Researcher: A tryptophan sits among the strands of this site, on an ImmA/IrrE family metallo-endopeptidase from an unclassified Solibacillus. We start with a 77-residue minibinder.

Target sequence, possibly a single domain: MKRFWTYTECYVKELYEQLQIFSPEQLDMKIIAKKLDVKIFYWEEKSQGIIYDNMCAIFIDFRNSIEHQWQDFCHELAHVLLHIGIQDKLPKMYIEYQEHKANQFMYHAAIPTFMLDRLSIFDCSKHNIRLVQQIFHVEENFAIKRLNQYIQRRQSILNWNSLIALD

Starting binder: MSEEEDREEILEQLEEPLEELEEELEKLKKSGDGNEELIEVLEDLIKRLKRQIKRRESRLEDEFEDDFDDDDDDDDD

Here is the predicted structure of the unmutated complex.
Amino acid sequence: MKRFWTYTECYVKELYEQLQIFSPEQLDMKIIAKKLDVKIFYWEEKSQGIIYDNMCAIFIDFRNSIEHQWQDFCHELAHVLLHIGIQDKLPKMYIEYQEHKANQFMYHAAIPTFMLDRLSIFDCSKHNIRLVQQIFHVEENFAIKRLNQYIQRRQSILNWNSLIALD
Amino acid sequence: MSEEEDREEILEQLEEPLEELEEELEKLKKSGDGNEELIEVLEDLIKRLKRQIKRRESRLEDEFEDDFDDDDDDDDD
């Protein structure tokens, strides 16, 4: 049975495997940044990724909770990895598209599908939301959005397989 | 228990990237191969960091003007 993963799911899995990150305990912002040769700095402004030729850095807004800082890191990491250029010269639709891609990467980098698959999570109950928060160290709303996305994808795959079997 | 110790730690965190960015900017200007866009980005980041540091230093000075500040005694006058 083939599993239909999205591009983002495959990209995140391949990235983490190259970094030898296989389990949630290994999801550490500083360790990931070091493995990618990305500098982490802290400041009192909105988190921001910087990429120019030989400089890759992510500034983390330390006014935010540790969970939010991790989510911020995953979001800005998308911009660094995708080499997104100066946005003020781009059409608004490209800017919105790039931010959409960064948000999708953020959710998957913080809570990877291949790690969720090992947890046998089948619904968006409060129990499972709390479990995801504890394991991946994310905020409640973040966990809710990611888990809904994950369950909806699995349900779509199951419905497709059921239609094929009924012939 | 000390808000002053937390503020000094925050200042050190802000100063660390400032030092690194100033070094990178100096190297870039010396090379003469000016990547003008990167120079502008680094200058903007440096200005923003200096503004944040100045804000924090102003708060620290205000706390020293209060008689409740114990930072001069290492805690045991």

Modeller: That is the target's Trp43, and both binder helices lie against it. Every structure and binding effect here is computed, not measured.

Researcher: Each variant builds on the best design so far, the incumbent, and is compared with it. True or false: Leu45→Lys with Gln52→Phe would outperform the start.

Modeller: False, it is predicted to do far worse, with no reliable placement on the target. Binder Leu45 rests on the target's Trp43, Ile50 and Phe59, while binder Gln52 hydrogen-bonds to target Glu45 and the backbone of Glu44. Lysine probably puts charge into an oily patch, and phenylalanine cannot make those bonds. Either could be responsible.

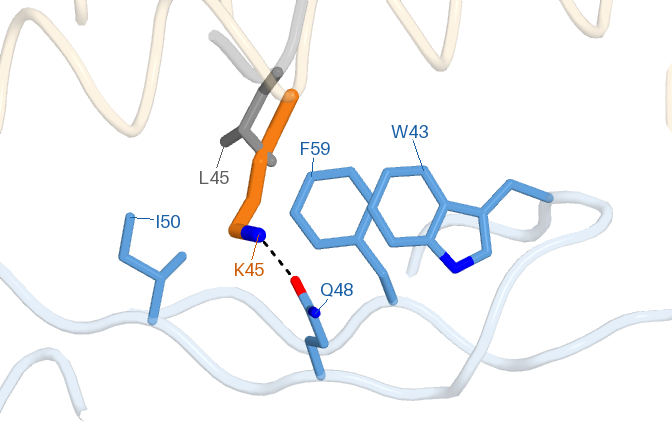
Leu45→Lys beside target Trp43, Ile50 and Phe59, with the old side chain gray, the new one orange and target residues blue. In every panel, a dashed line is a polar contact in that particular model; only those that persist from model to model count as bonds in the text.

Researcher: Could Gln13→Tyr with Gln52→Arg give a tighter hold?

Modeller: No, the predicted hold is far looser, and the pose is uncertain. Binder Gln13 only grazes target Tyr42 and Phe62. Arginine at 52 might seem to suit the target's glutamates, but may be too long to reproduce glutamine's hydrogen bonds. The tyrosine's share is unknown.

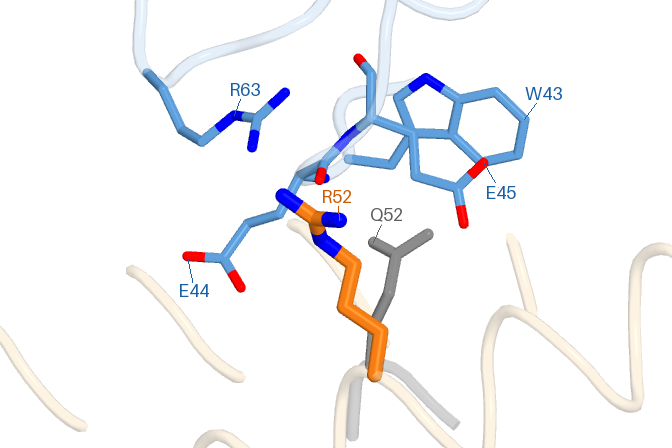
Gln52→Arg overlaid on the earlier pose, near target Trp43, Glu44 and Glu45.

Researcher: Are Leu14→Ala and Glu37→Asp tolerated?

Modeller: No, predicted affinity falls steeply, and no dependable complex emerges. Binder Leu14 lies against target Trp43 and Phe62, and binder Glu37 against target Ile86. Both substitutions shorten a side chain, plausibly leaving gaps.

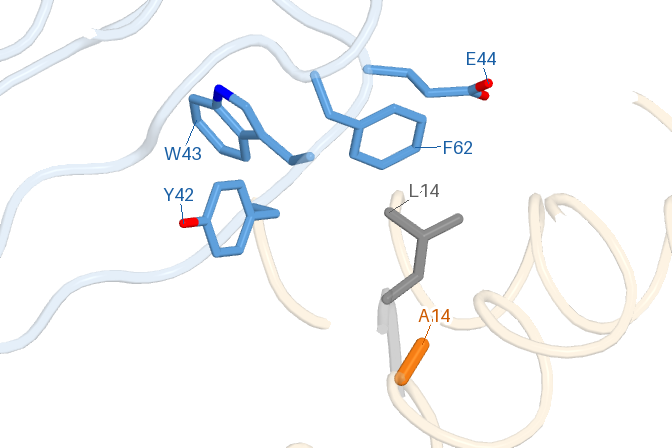
Leu14→Ala overlaid on the earlier pose, near target Trp43 and Phe62.

Researcher: Should I expect Pro17→Ala with Leu21→Ile to boost binding?

Modeller: Yes, a boost is predicted, and this becomes the incumbent. Alanine keeps proline's contact with target Phe41. Where Leu21 only brushed target Met55 and Phe59, isoleucine settles against Phe41 and Phe59. Binder Ile10 also gains target Glu44, while Leu14 loses target Phe62. Better aromatic packing could explain the gain, as could removing a proline from the first helix.

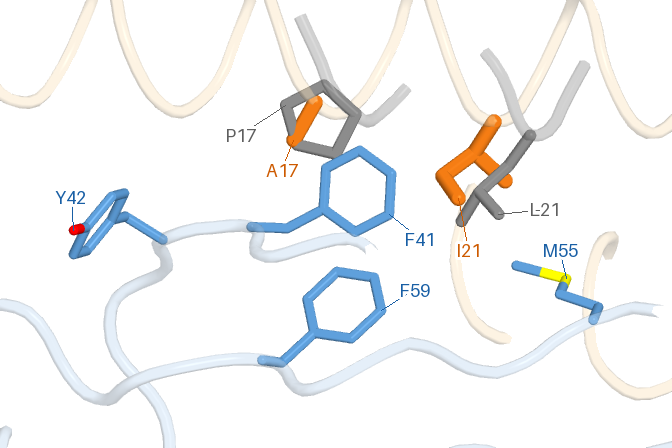
Leu21→Ile and Pro17→Ala beside target Phe41, Met55 and Phe59.

Researcher: True or false: Leu14→Ile with Asn35→Gln would outperform the incumbent.

Modeller: False, the two roughly tie in the predictions, so the incumbent stays. Binder position 14 trades target Trp43 for Glu44, and binder Leu49 picks up target Phe59. Position 35, in a loop, has no lasting contact either way. A nonpolar side chain of leucine's size seems acceptable at 14.

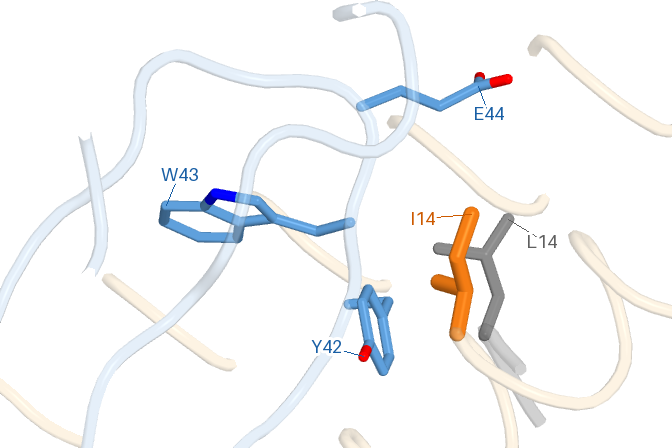
Leu14→Ile beside target Tyr42, Trp43 and Glu44.

Researcher: Could Leu14→Gln with Val41→Ile tighten the hold?

Modeller: No, a much looser hold is predicted. Glutamine only skims target Tyr42 and Trp43, and binder position 41 moves from target Ile50 to Tyr52. Binder Arg55 gains a salt bridge to target Glu44, but Ile10 loses that glutamate, Leu49 loses target Trp43, and Arg48 loses its hydrogen bond to target Gln48. A polar group at 14 may unsettle the packing around the tryptophan, though the isoleucine could contribute.

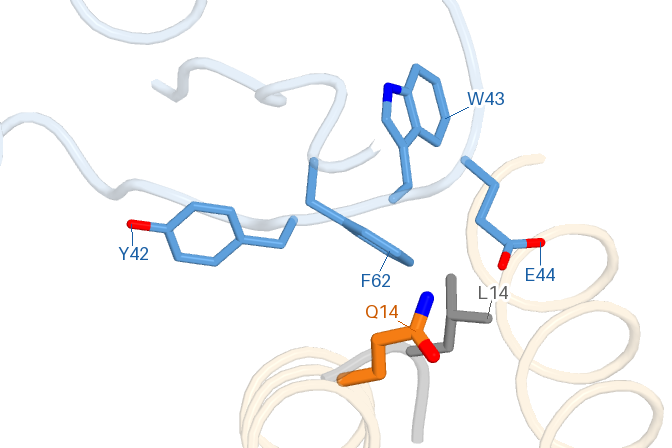
Leu14→Gln beside target Tyr42, Trp43 and Phe62.

Researcher: Are Leu14→Trp and Arg56→Ile tolerated?

Modeller: No, the predicted loss is large, and the binder has no convincing position. Tryptophan may be too bulky for leucine's place against target Trp43, and isoleucine cannot keep Arg56's salt bridge to target Glu44.

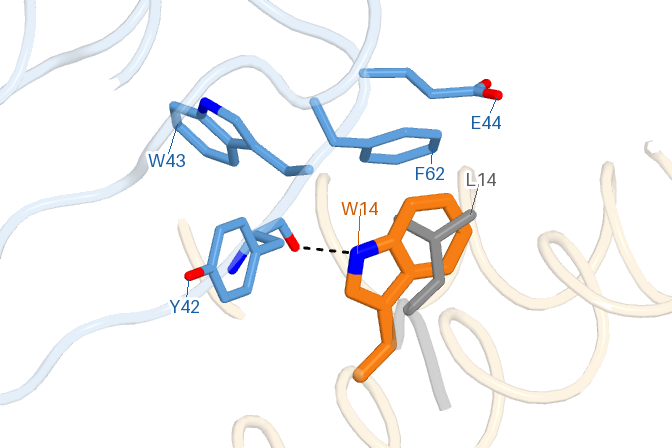
Leu14→Trp near target Trp43, Glu44 and Phe62.

Researcher: Should I expect a boost from Gln13→Met with Glu24→Lys?

Modeller: No, expect little change in predicted binding, and neither is kept. Methionine retains glutamine's contact with target Tyr42 and adds Phe62. Lysine gives up Glu24's salt bridge to target Lys39 and leans on Met55 instead. Either these effects cancel or neither matters much.

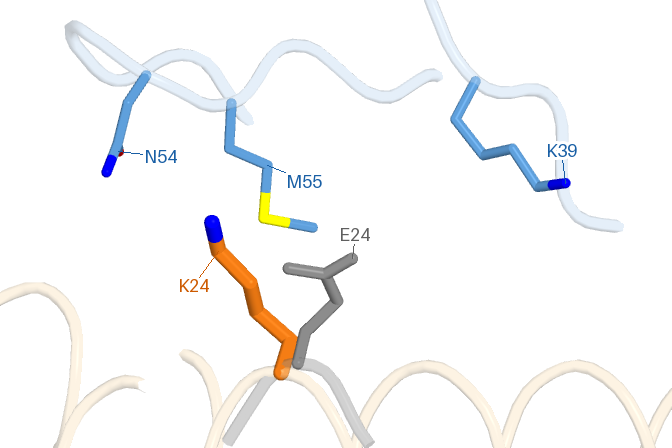
Glu24→Lys near target Lys39, Asn54 and Met55.

Researcher: True or false: Arg48→Met with Gln52→Met would beat the incumbent.

Modeller: False, it is predicted to fall far behind. Both methionines touch target Trp43 and Glu45, and the one at 52 also touches Glu44. But Arg48's salt bridge to target Glu45 and hydrogen bond to target Gln48 disappear, along with Gln52's hydrogen bonds. Binder Leu49 also leaves the tryptophan. This suggests that nonpolar contact cannot replace polar partners along this acidic loop.

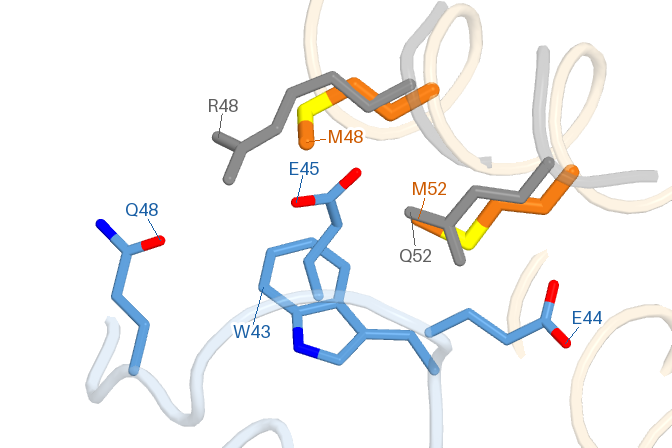
Gln52→Met and Arg48→Met beside target Trp43, Glu44, Glu45 and Gln48.

Researcher: Could Glu20→Leu with Val41→Lys give a tighter hold?

Modeller: No, the modelled hold is looser, and the binder shifts. Leucine keeps Glu20's contact with target Phe41 and adds Lys39, but the new lysine abandons valine's place on target Ile50 and hardly reaches Tyr52. Binder Gln13 gains target Phe41 and a hydrogen bond to Tyr42's backbone, and Ala17 gains target Phe59. Meanwhile, binder Ile21 loses both its aromatic partners and Ile10 loses target Glu44. Charge at a nonpolar position may drive the shift.

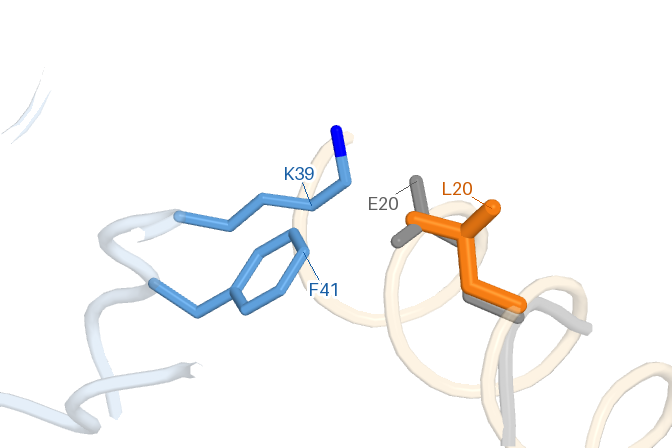
Glu20→Leu beside target Lys39 and Phe41, with the old binder overlaid on the new pose.

Researcher: Are Leu42→Val and Arg48→Phe tolerated?

Modeller: No, predicted affinity drops sharply, with no trustworthy pose. Valine may fall short of target Met55, which Leu42 covers. Phenylalanine could conceivably lie on target Trp43, but cannot supply arginine's bonds to target Glu45 and Gln48.

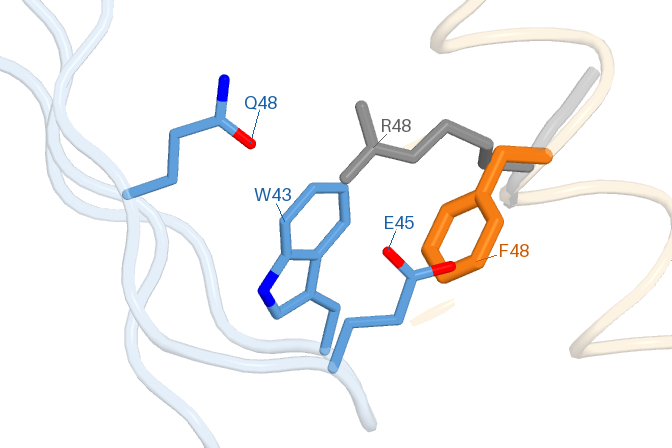
Arg48→Phe overlaid on the earlier pose, near target Trp43, Glu45 and Gln48.

Researcher: Should I expect Glu16→Tyr with Glu37→His to boost binding?

Modeller: Yes, a boost is predicted, and both carry forward. Binder Glu16 has no lasting contact, whereas tyrosine lies against target Phe41. Binder Glu37 sits near the like charge of target Asp88, and histidine removes that pairing without making a stable contact here. Added ring packing, relieved repulsion or both could account for it.

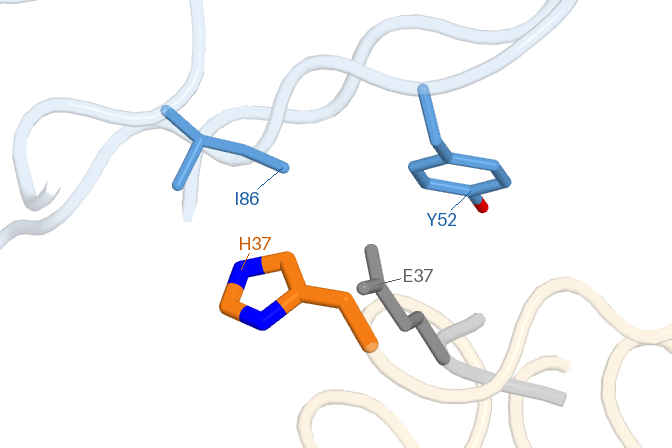
Glu37→His near target Tyr52 and Ile86.

Researcher: True or false: Leu38→Met with Arg55→Ala would outperform this incumbent.

Modeller: False, a near tie is predicted, so the incumbent stands. Methionine rests on target Tyr52 as leucine does. Alanine drops Arg55's salt bridge to target Glu44, which seems dispensable, perhaps because binder Arg56 can serve that glutamate.

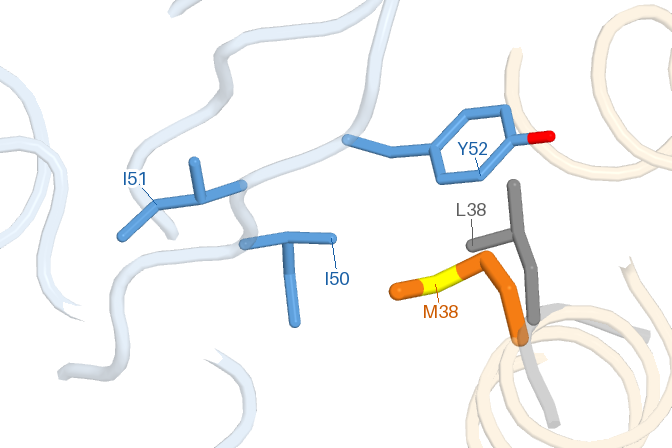
Leu38→Met beside target Ile50, Ile51 and Tyr52.

Researcher: Could Tyr16→Arg with Glu24→Ile tighten the hold?

Modeller: No, it is predicted to loosen. Arginine only grazes target Ile40 and Phe41, giving up tyrosine's packing on the latter. Isoleucine reaches target Tyr52 and Met55, where Glu24 has no persistent contact in this incumbent. Those additions apparently fail to make up for the lost ring.

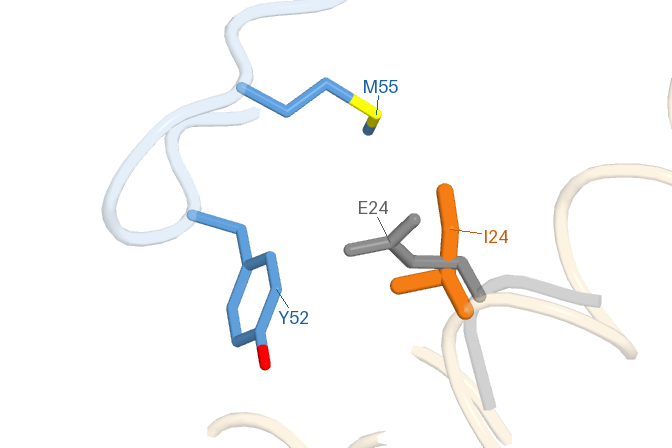
Glu24→Ile beside target Tyr52 and Met55.

Researcher: Are Ile10→Arg and Leu45→Ile tolerated?

Modeller: Yes, and predicted affinity even improves, making this the incumbent. Isoleucine at 45 keeps target Trp43, Ile50 and Phe59. Arginine at 10 keeps target Phe62 but lets go of Glu44. Binder Leu14 and Arg56 now also meet Phe62, and binder Arg59 forms a salt bridge to Glu44, though Gln52 no longer lies against target Glu45. The benefit may come from these neighbours, and cannot be assigned to one substitution.

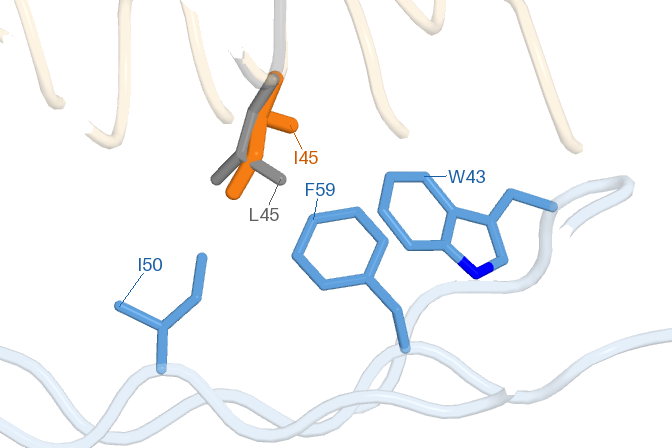
Leu45→Ile beside target Trp43, Ile50 and Phe59.

Researcher: Should I expect a boost from Leu14→Phe with Arg56→Lys?

Modeller: No, expect a decline in predicted binding. Phenylalanine adds target Tyr42 and Glu44 to leucine's Trp43 and Phe62. Lysine keeps the salt bridge to Glu44 but loses Phe62. Farther off, binder Glu24 and Arg59 lose their salt bridges, and binder Val41 leaves target Tyr52. The larger ring may gain local contact at the expense of the wider fit, although the lysine could share the blame.

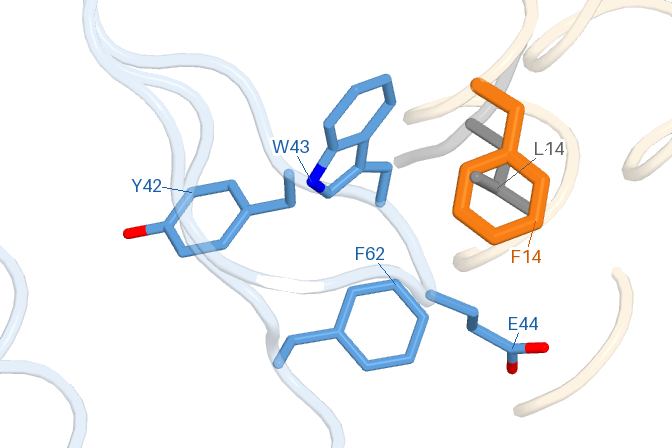
Leu14→Phe beside target Tyr42, Trp43, Glu44 and Phe62.

Researcher: Which design is best overall?

Modeller: The one carrying Ile10→Arg, Glu16→Tyr, Pro17→Ala, Leu21→Ile, Glu37→His and Leu45→Ile. It is predicted to bind far better than the start, with a confidently modelled interface in which binder His37 now hydrogen-bonds to target Tyr52.

Final binder: MSEEEDREERLEQLEYALEEIEEELEKLKKSGDGNEHLIEVLEDIIKRLKRQIKRRESRLEDEFEDDFDDDDDDDDD

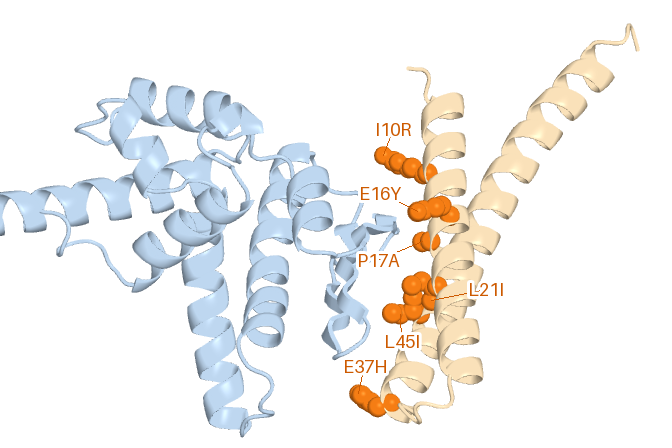
The final complex, with the target pale blue, the binder pale orange and side chains that differ from the start as orange spheres.

Researcher: So what does this target want from a binder?

Modeller: The predictions favor medium-sized aliphatic side chains at binder positions 14, 45 and 49 around target Trp43. They favor covering target Phe41 with binder Tyr16, Ala17 and Ile21, and keeping nonpolar residues at 38, 41 and 42 against target Tyr52 and Met55.

Along the target's Glu44, Glu45 and Gln48, they favor polar partners: binder Arg48 and Gln52, supported by Arg56 and Arg59. Arg10, Leu14 and Arg56 together cover target Phe62.

They argue against charge at binder positions 41 and 45, a tiny, polar or aromatic residue at 14, nonpolar replacements at 48 and 52, and perhaps an acid at 37. Because the substitutions come in pairs, each single-position preference remains an inference.